Client: A phenylalanine sits on a helix at this site of my target, a SEL1-like repeat protein from Comamonadaceae. How does my nanobody meet it?

Target: MSPVQAQNLPHPRTLLGAARMTLEQLEGTQGQHLKAYAACRLGYHVEARDLWERLAFDDDADALFELGRMAELGLGEPCDARRACTLYQRAAQLGHNAAKSRLS

Starting nanobody: QVKLEESGGGSVQAGGSLRLSCAASGHIDIFASMGWFRQVPGKEREGVARINSALGLIWYADSVRDRFTISQDNAKNTVYLQMNSLKLEDTAIYYCTLLPGSSIRRGSGYTVWGQGTQVTVSS

Predicted structure:
Amino acid sequence: MSPVQAQNLPHPRTLLGAARMTLEQLEGTQGQHLKAYAACRLGYHVEARDLWERLAFDDDADALFELGRMAELGLGEPCDARRACTLYQRAAQLGHNAAKSRLS
Amino acid sequence: QVKLEESGGGSVQAGGSLRLSCAASGHIDIFASMGWFRQVPGKEREGVARINSALGLIWYADSVRDRFTISQDNAKNTVYLQMNSLKLEDTAIYYCTLLPGSSIRRGSGYTVWGQGTQVTVSS
């Protein structure tokens, strides 16, 4: 990882840093999703992907959908339409409606 | 029914390498995830590495990142764990696991476990 990513992390004493630290206290699947969404919005794509990948290993359809979007848009990784399609297909198989729409 | 057969465990001096193999037999869903856990007697099992090649997912525990590499050969239904720069703390029973891609999650989140293979690292 480049030093630029490390330098972009919010310091714990800023408003963004304090909010991020508060979210890091959340537990459970819902908490992991909130942490991942926050990390992604802040540009910490490696962190967001790590959190969603852990959920995706357990067939979390929302996590699979978000990973598909990251691959499609090239967030923290090169754009990869095939990978995005595979992730959406799996999410759709698990009942994810937005993923179904992306495939039709 | 899926069965898992681990191999490649043994004794090695610290700094050495071992390669574990896990062959899965039976019908395996393309979206199945495979992985490795380890257990030191008297302690809880901990995840070591997980892979889902169809979805392009790989995960490592922080304690083994950059030393261990997980890979999968779909043609042989086999997952491998290359363990380099082994440390005394890596001594454990290593278990191969499989989570079928279409199965409902159960208890600890894993459906099938291998019998385990001992890895012993000595100084």

Consultant: Numbering sequentially along each chain, that is target F57, surrounded by binder S33, R50, N52, L57 and W59. Binder F31, L55 and G101 meet target R90. All structures and binding effects here come from computational prediction, not from experiment. The starting design is our template until a variant outranks it.

Client: What does L to V at binder position 57 do?

Consultant: Binder L57, in CDR2, rests against target E53, A56 and F57. The predicted effect is strongly negative, with no reliable pose. Valine may be too short to cover that helix.

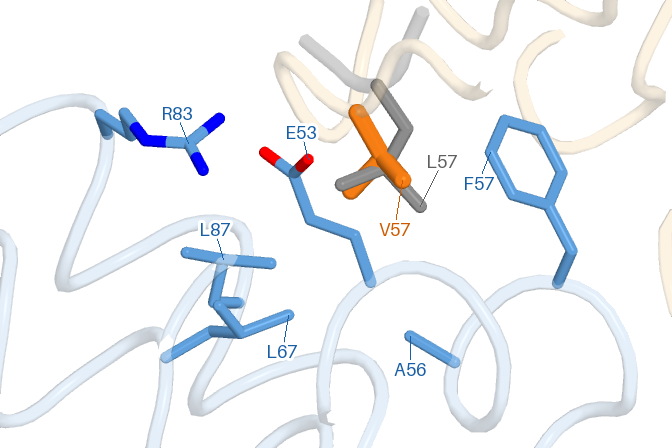
L to V at binder position 57 near target E53, A56 and F57, with the old side chain gray, the new orange and target residues blue. Each close-up shows one of several predicted models, with close polar atoms joined by dashes; the description keeps to bonds found in a majority of the models.

Client: And R to A at position 50, with L to F at position 99?

Consultant: Binder R50, in CDR2, lies against target F57, hydrogen-bonds to its backbone and forms a salt bridge with D58; L99, in CDR3, grazes both. The pair ranks far worse and cannot be placed confidently. Losing arginine's interactions is a plausible cause, though neither mutation is isolated.

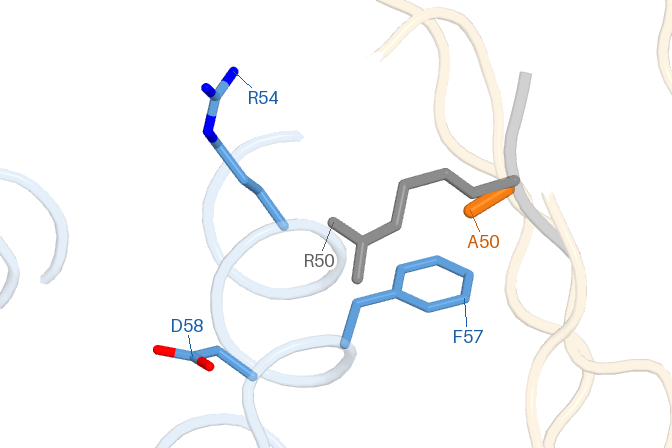
R to A at position 50, with target R54, F57 and D58.

Client: What about L to Q at position 55?

Consultant: This CDR2 leucine contacts target T86, L87 and R90, while its backbone hydrogen-bonds to R83. Glutamine is predicted to bind far worse. No dependable pose emerges; a polar amide probably suits this largely nonpolar patch poorly.

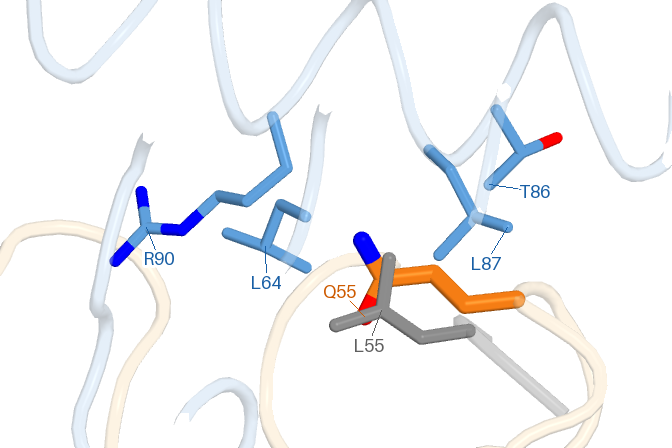
L to Q at position 55, with target L64, T86, L87 and R90.

Client: And L to Y at position 55?

Consultant: Replacing the same leucine against target T86, L87 and R90 is predicted to be deleterious. Tyrosine keeps the R83 bond, touches target L64, L87 and R90, and hydrogen-bonds to D59 and R90. However, binder R50 loses its bond to target F57, so the larger ring may shift the loop.

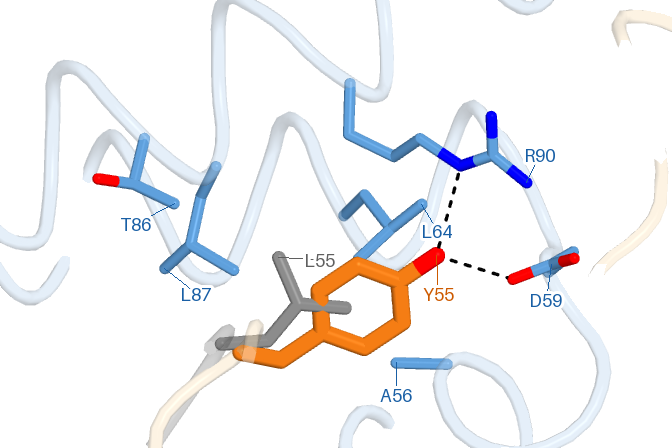
L to Y at position 55, with target D59, L64, L87 and R90.

Client: How about I to R at position 51, with G to M at position 101?

Consultant: I51, in CDR2, brushes target F57, and the backbone of G101, in CDR3, hydrogen-bonds to target R90. This variant ranks far worse, without a trustworthy pose. Either the added charge or the added bulk could disturb a loop.

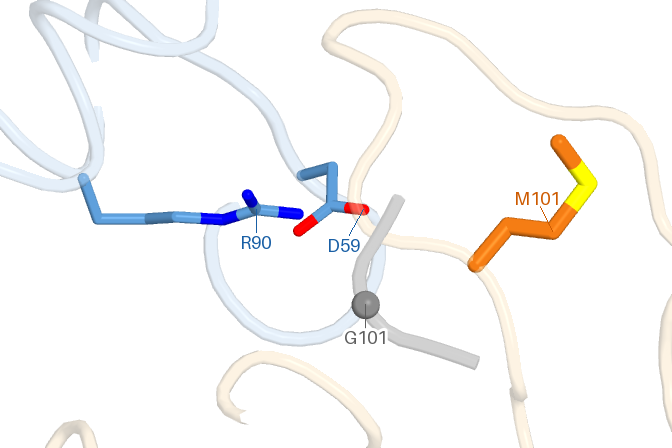
G to M at position 101, overlaid on the earlier design's pose, with target D59 and R90.

Client: What happens with S to D at position 33?

Consultant: S33, in CDR1, sits against target F57. The mutation is predicted to be highly deleterious, leaving the pose uncertain. Burying a carboxylate beside an aromatic ring is probably costly.

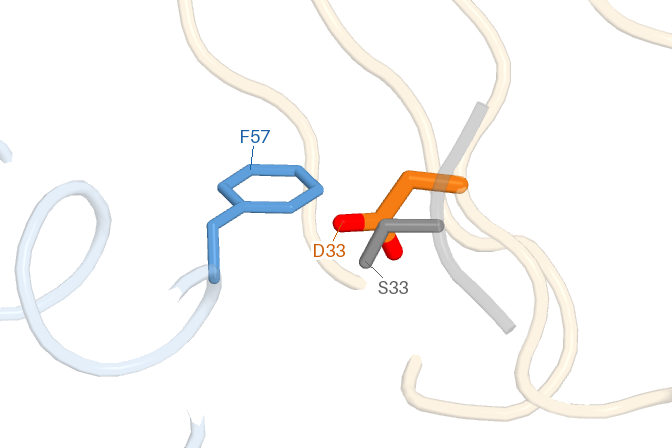
S to D at position 33, with target F57.

Client: And L to P at position 57, with G to S at position 101?

Consultant: The leucine covers target E53, A56 and F57; the glycine backbone bonds to target R90. The predicted effect is strongly negative, and no pose is convincing. Proline might distort CDR2, but serine could contribute too.

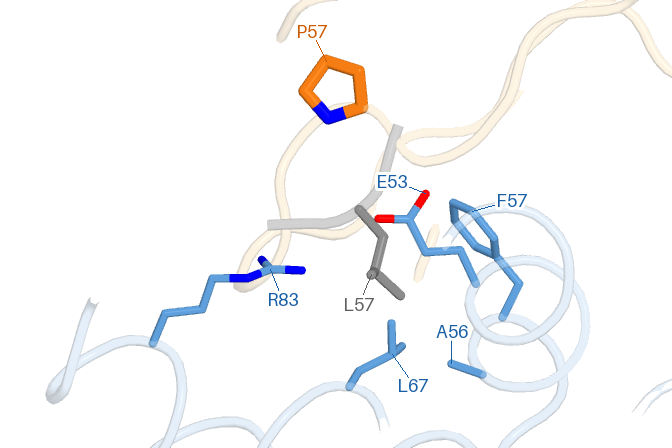
L to P at position 57, overlaid on the earlier design's pose, with target E53, A56 and F57.

Client: What does G to D at position 101 do alone?

Consultant: Glycine offers target R90 a backbone hydrogen bond. The variant ranks worse. Aspartate makes a salt bridge with R90 instead, but also lies near target D59, where repulsion may outweigh the gain.

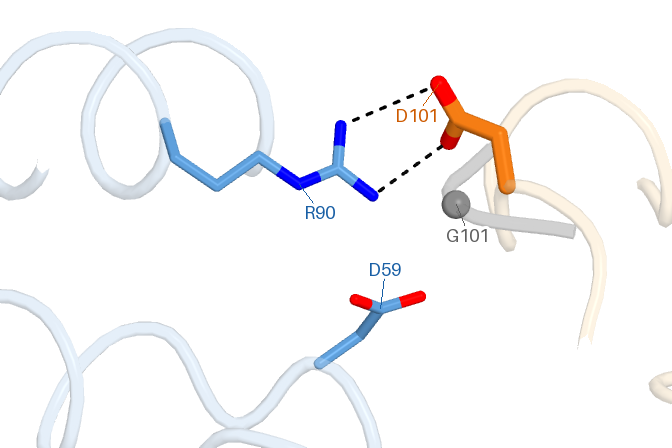
G to D at position 101, with target D59 and R90.

Client: How about S to V at position 33, with S to W at position 102?

Consultant: Binder S33 meets target F57, while S102, in CDR3, skims target D59 and R90. The pair is predicted to bind much worse, with no settled pose. Either larger side chain could crowd the interface.

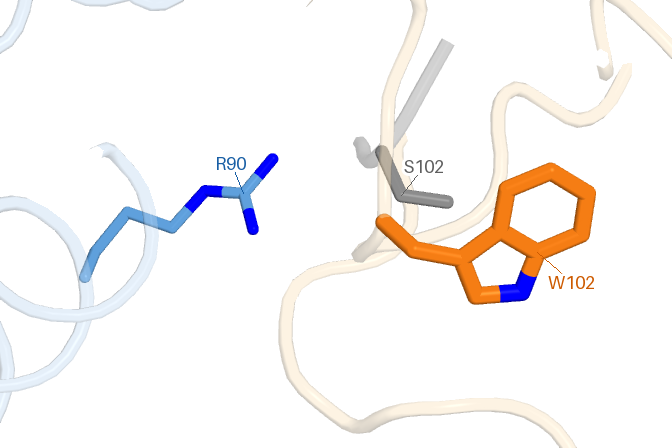
S to W at position 102, with target R90.

Client: And I to P at position 104?

Consultant: I104, in CDR3, has no lasting contact with the target. The mutation is predicted to be neutral. Proline makes none either, which may explain the tolerance, and the template keeps isoleucine.

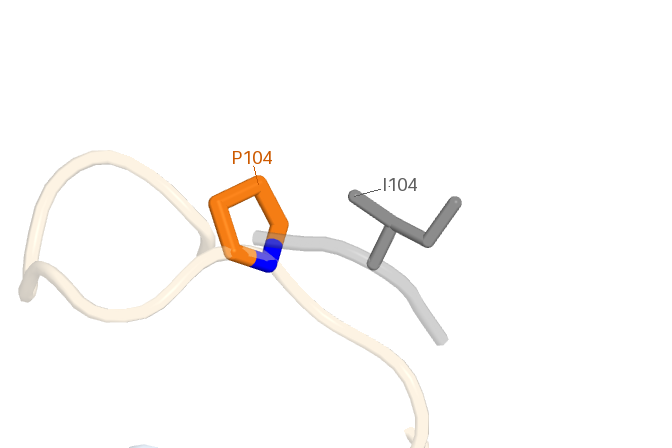
I to P at position 104, with the old binder overlaid on the new pose.

Client: What about I to W at position 51, with L to M at position 57?

Consultant: Binder I51 grazes target F57, and binder L57 lies on target E53, A56 and F57. This ranks about the same, so neither mutation is kept. Both replacements preserve those contacts, methionine plausibly matching leucine's reach and greasiness. Binder L99 gains contact with target D59, while binder S33, L55 and G56 lose their links to target F57, R90 and R83, respectively.

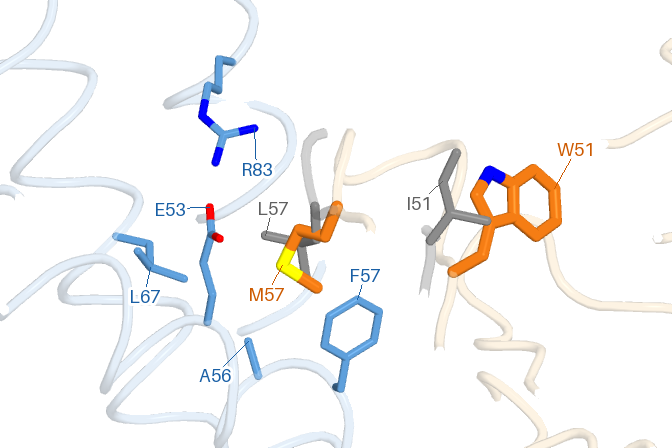
L to M at position 57 and I to W at position 51, with target E53, A56 and F57.

Client: And P to I at position 100?

Consultant: P100, in CDR3, makes no consistent target contact. The predicted effect is positive, and this variant becomes the template. Isoleucine also stays off the target, but binder S33 gains a hydrogen bond to the target F57 backbone, while binder L55 leaves target T86. The benefit seems indirect, perhaps because removing proline lets the loop settle differently.

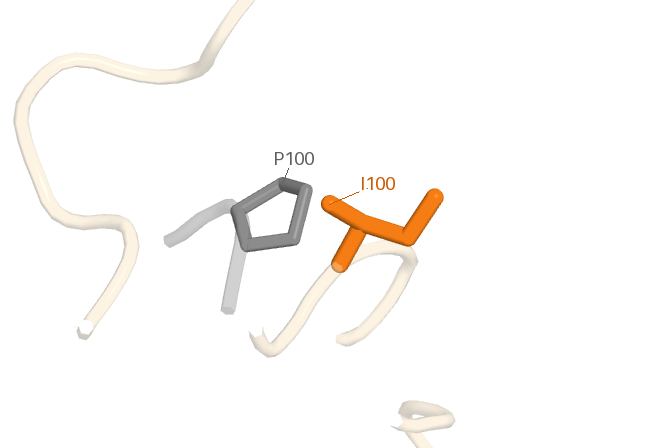
P to I at binder position 100.

Client: What of N to R at position 52, with L to V at position 57?

Consultant: Both CDR2 residues border target F57, and the leucine also reaches target E53 and A56. The variant ranks far below the new template and lacks a reliable pose. Valine alone is already strongly unfavorable in the starting design, so arginine's share is unclear.

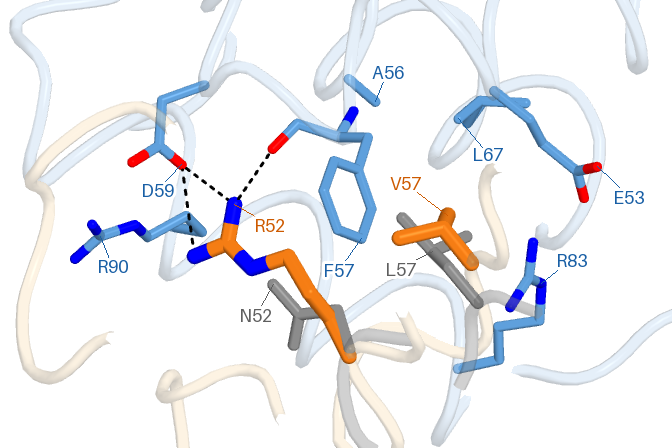
L to V at position 57 and N to R at position 52, with target E53, A56, F57 and D59.

Client: And L to G at position 55?

Consultant: The leucine now rests on target L87 and R90, its backbone bonded to R83. Glycine is predicted to be severely deleterious, with no credible pose. Removing the side chain probably empties that patch and loosens CDR2.

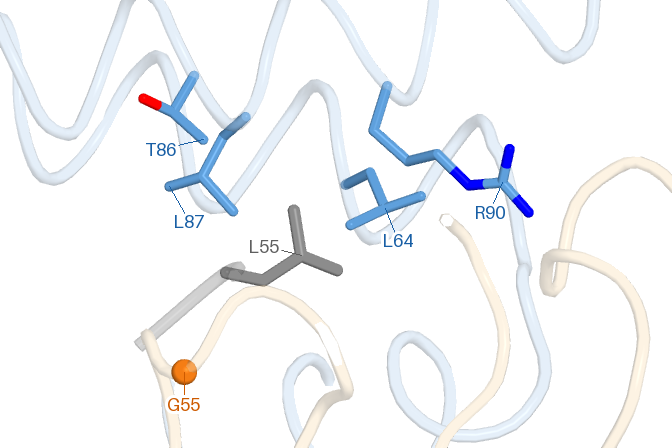
L to G at position 55, overlaid on the earlier design's pose, with target L64, T86, L87 and R90.

Client: How about I to T at position 28, with L to H at position 99?

Consultant: I28, in CDR1, has no stable target contact; binder L99 leans on target D58. The pair is predicted to bind better, and both join I100 in the template. Histidine contacts target D58 and D59 and hydrogen-bonds to D59, as does the binder G101 backbone. Binder D29 gains a salt bridge with target R90, binder L55 regains target T86, and binder L57 loses target A56. A hydrogen-bond donor plausibly suits this acidic patch better than leucine, though T28, still off the target, might help by repositioning its neighbor D29.

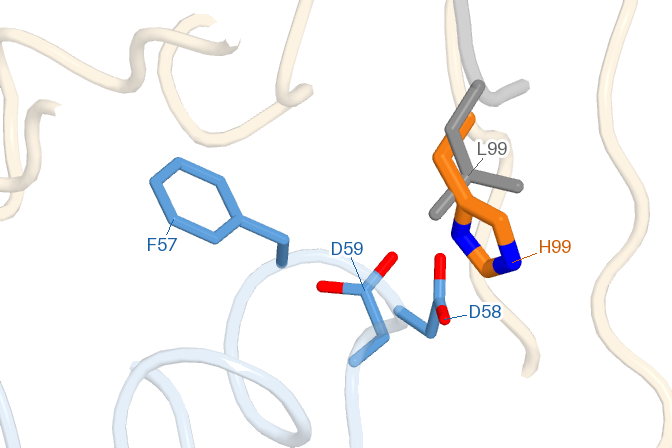
L to H at position 99, with target F57, D58 and D59.

Client: And N to Q at position 52?

Consultant: In this template, N52 only brushes target F57. The predicted effect is negative, so asparagine stays. Glutamine touches F57 just as lightly, and binder S102 gains packing and hydrogen bonds with target D59. Yet binder D29 loses its salt bridge, S33 its hydrogen bond, and H99 its contact with target D58. The longer side chain may nudge the surrounding loops.

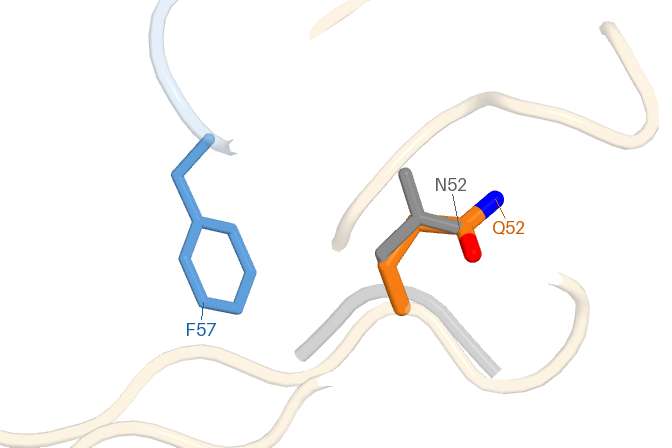
N to Q at position 52, with target F57.

Client: What about L to N at position 57?

Consultant: Here the leucine lies against target E53 and F57. Asparagine ranks far worse, and its pose is unresolved. Although similar in size, it is probably too polar for this surface.

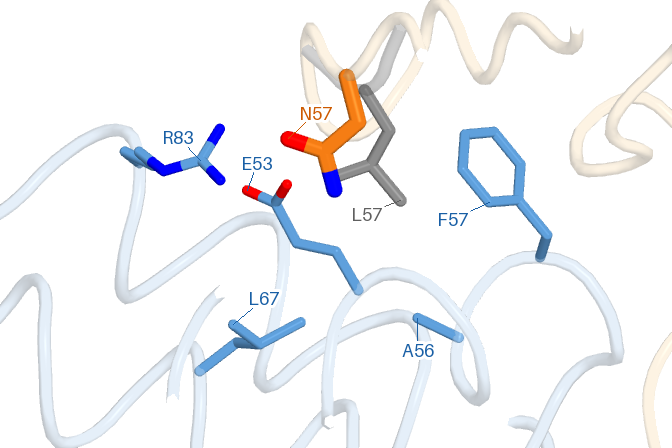
L to N at position 57, overlaid on the earlier design's pose, with target E53, A56 and F57.

Client: Which design comes out best overall?

Consultant: The one carrying I to T at position 28, L to H at position 99 and P to I at position 100. It ranks far better than the start, with a confidently predicted interface.

Its sequence: QVKLEESGGGSVQAGGSLRLSCAASGHTDIFASMGWFRQVPGKEREGVARINSALGLIWYADSVRDRFTISQDNAKNTVYLQMNSLKLEDTAIYYCTLHIGSSIRRGSGYTVWGQGTQVTVSS

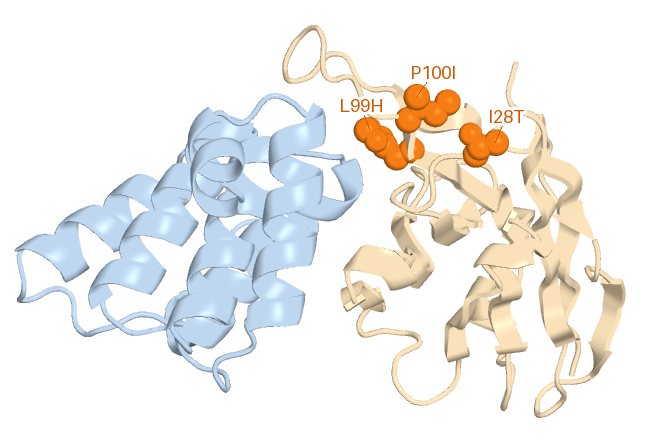
The final complex, with the target pale blue, the binder pale orange and side chains that differ from the start as orange spheres.

Client: So what does this target want from a binder?

Consultant: The predictions favor enclosing target F57 with binder S33, R50, L57 and W59. That means a small hydrogen-bonding residue at 33, an arginine at 50 that also reaches target D58, and a long nonpolar side chain at 57: leucine, or perhaps methionine. At binder position 55, they prefer leucine against target T86, L87 and R90.

Around that core, they favor complementary polar groups: binder H99 and the G101 backbone at target D59, binder R106 at target D62, and binder D29, alongside F31, at target R90. Isoleucine is preferred to proline at binder position 100, apparently for loop shape.

On the binder, they argue against aspartate at 33 or 101, glutamine at 52, glycine, glutamine or tyrosine at 55, and short or polar side chains at 57.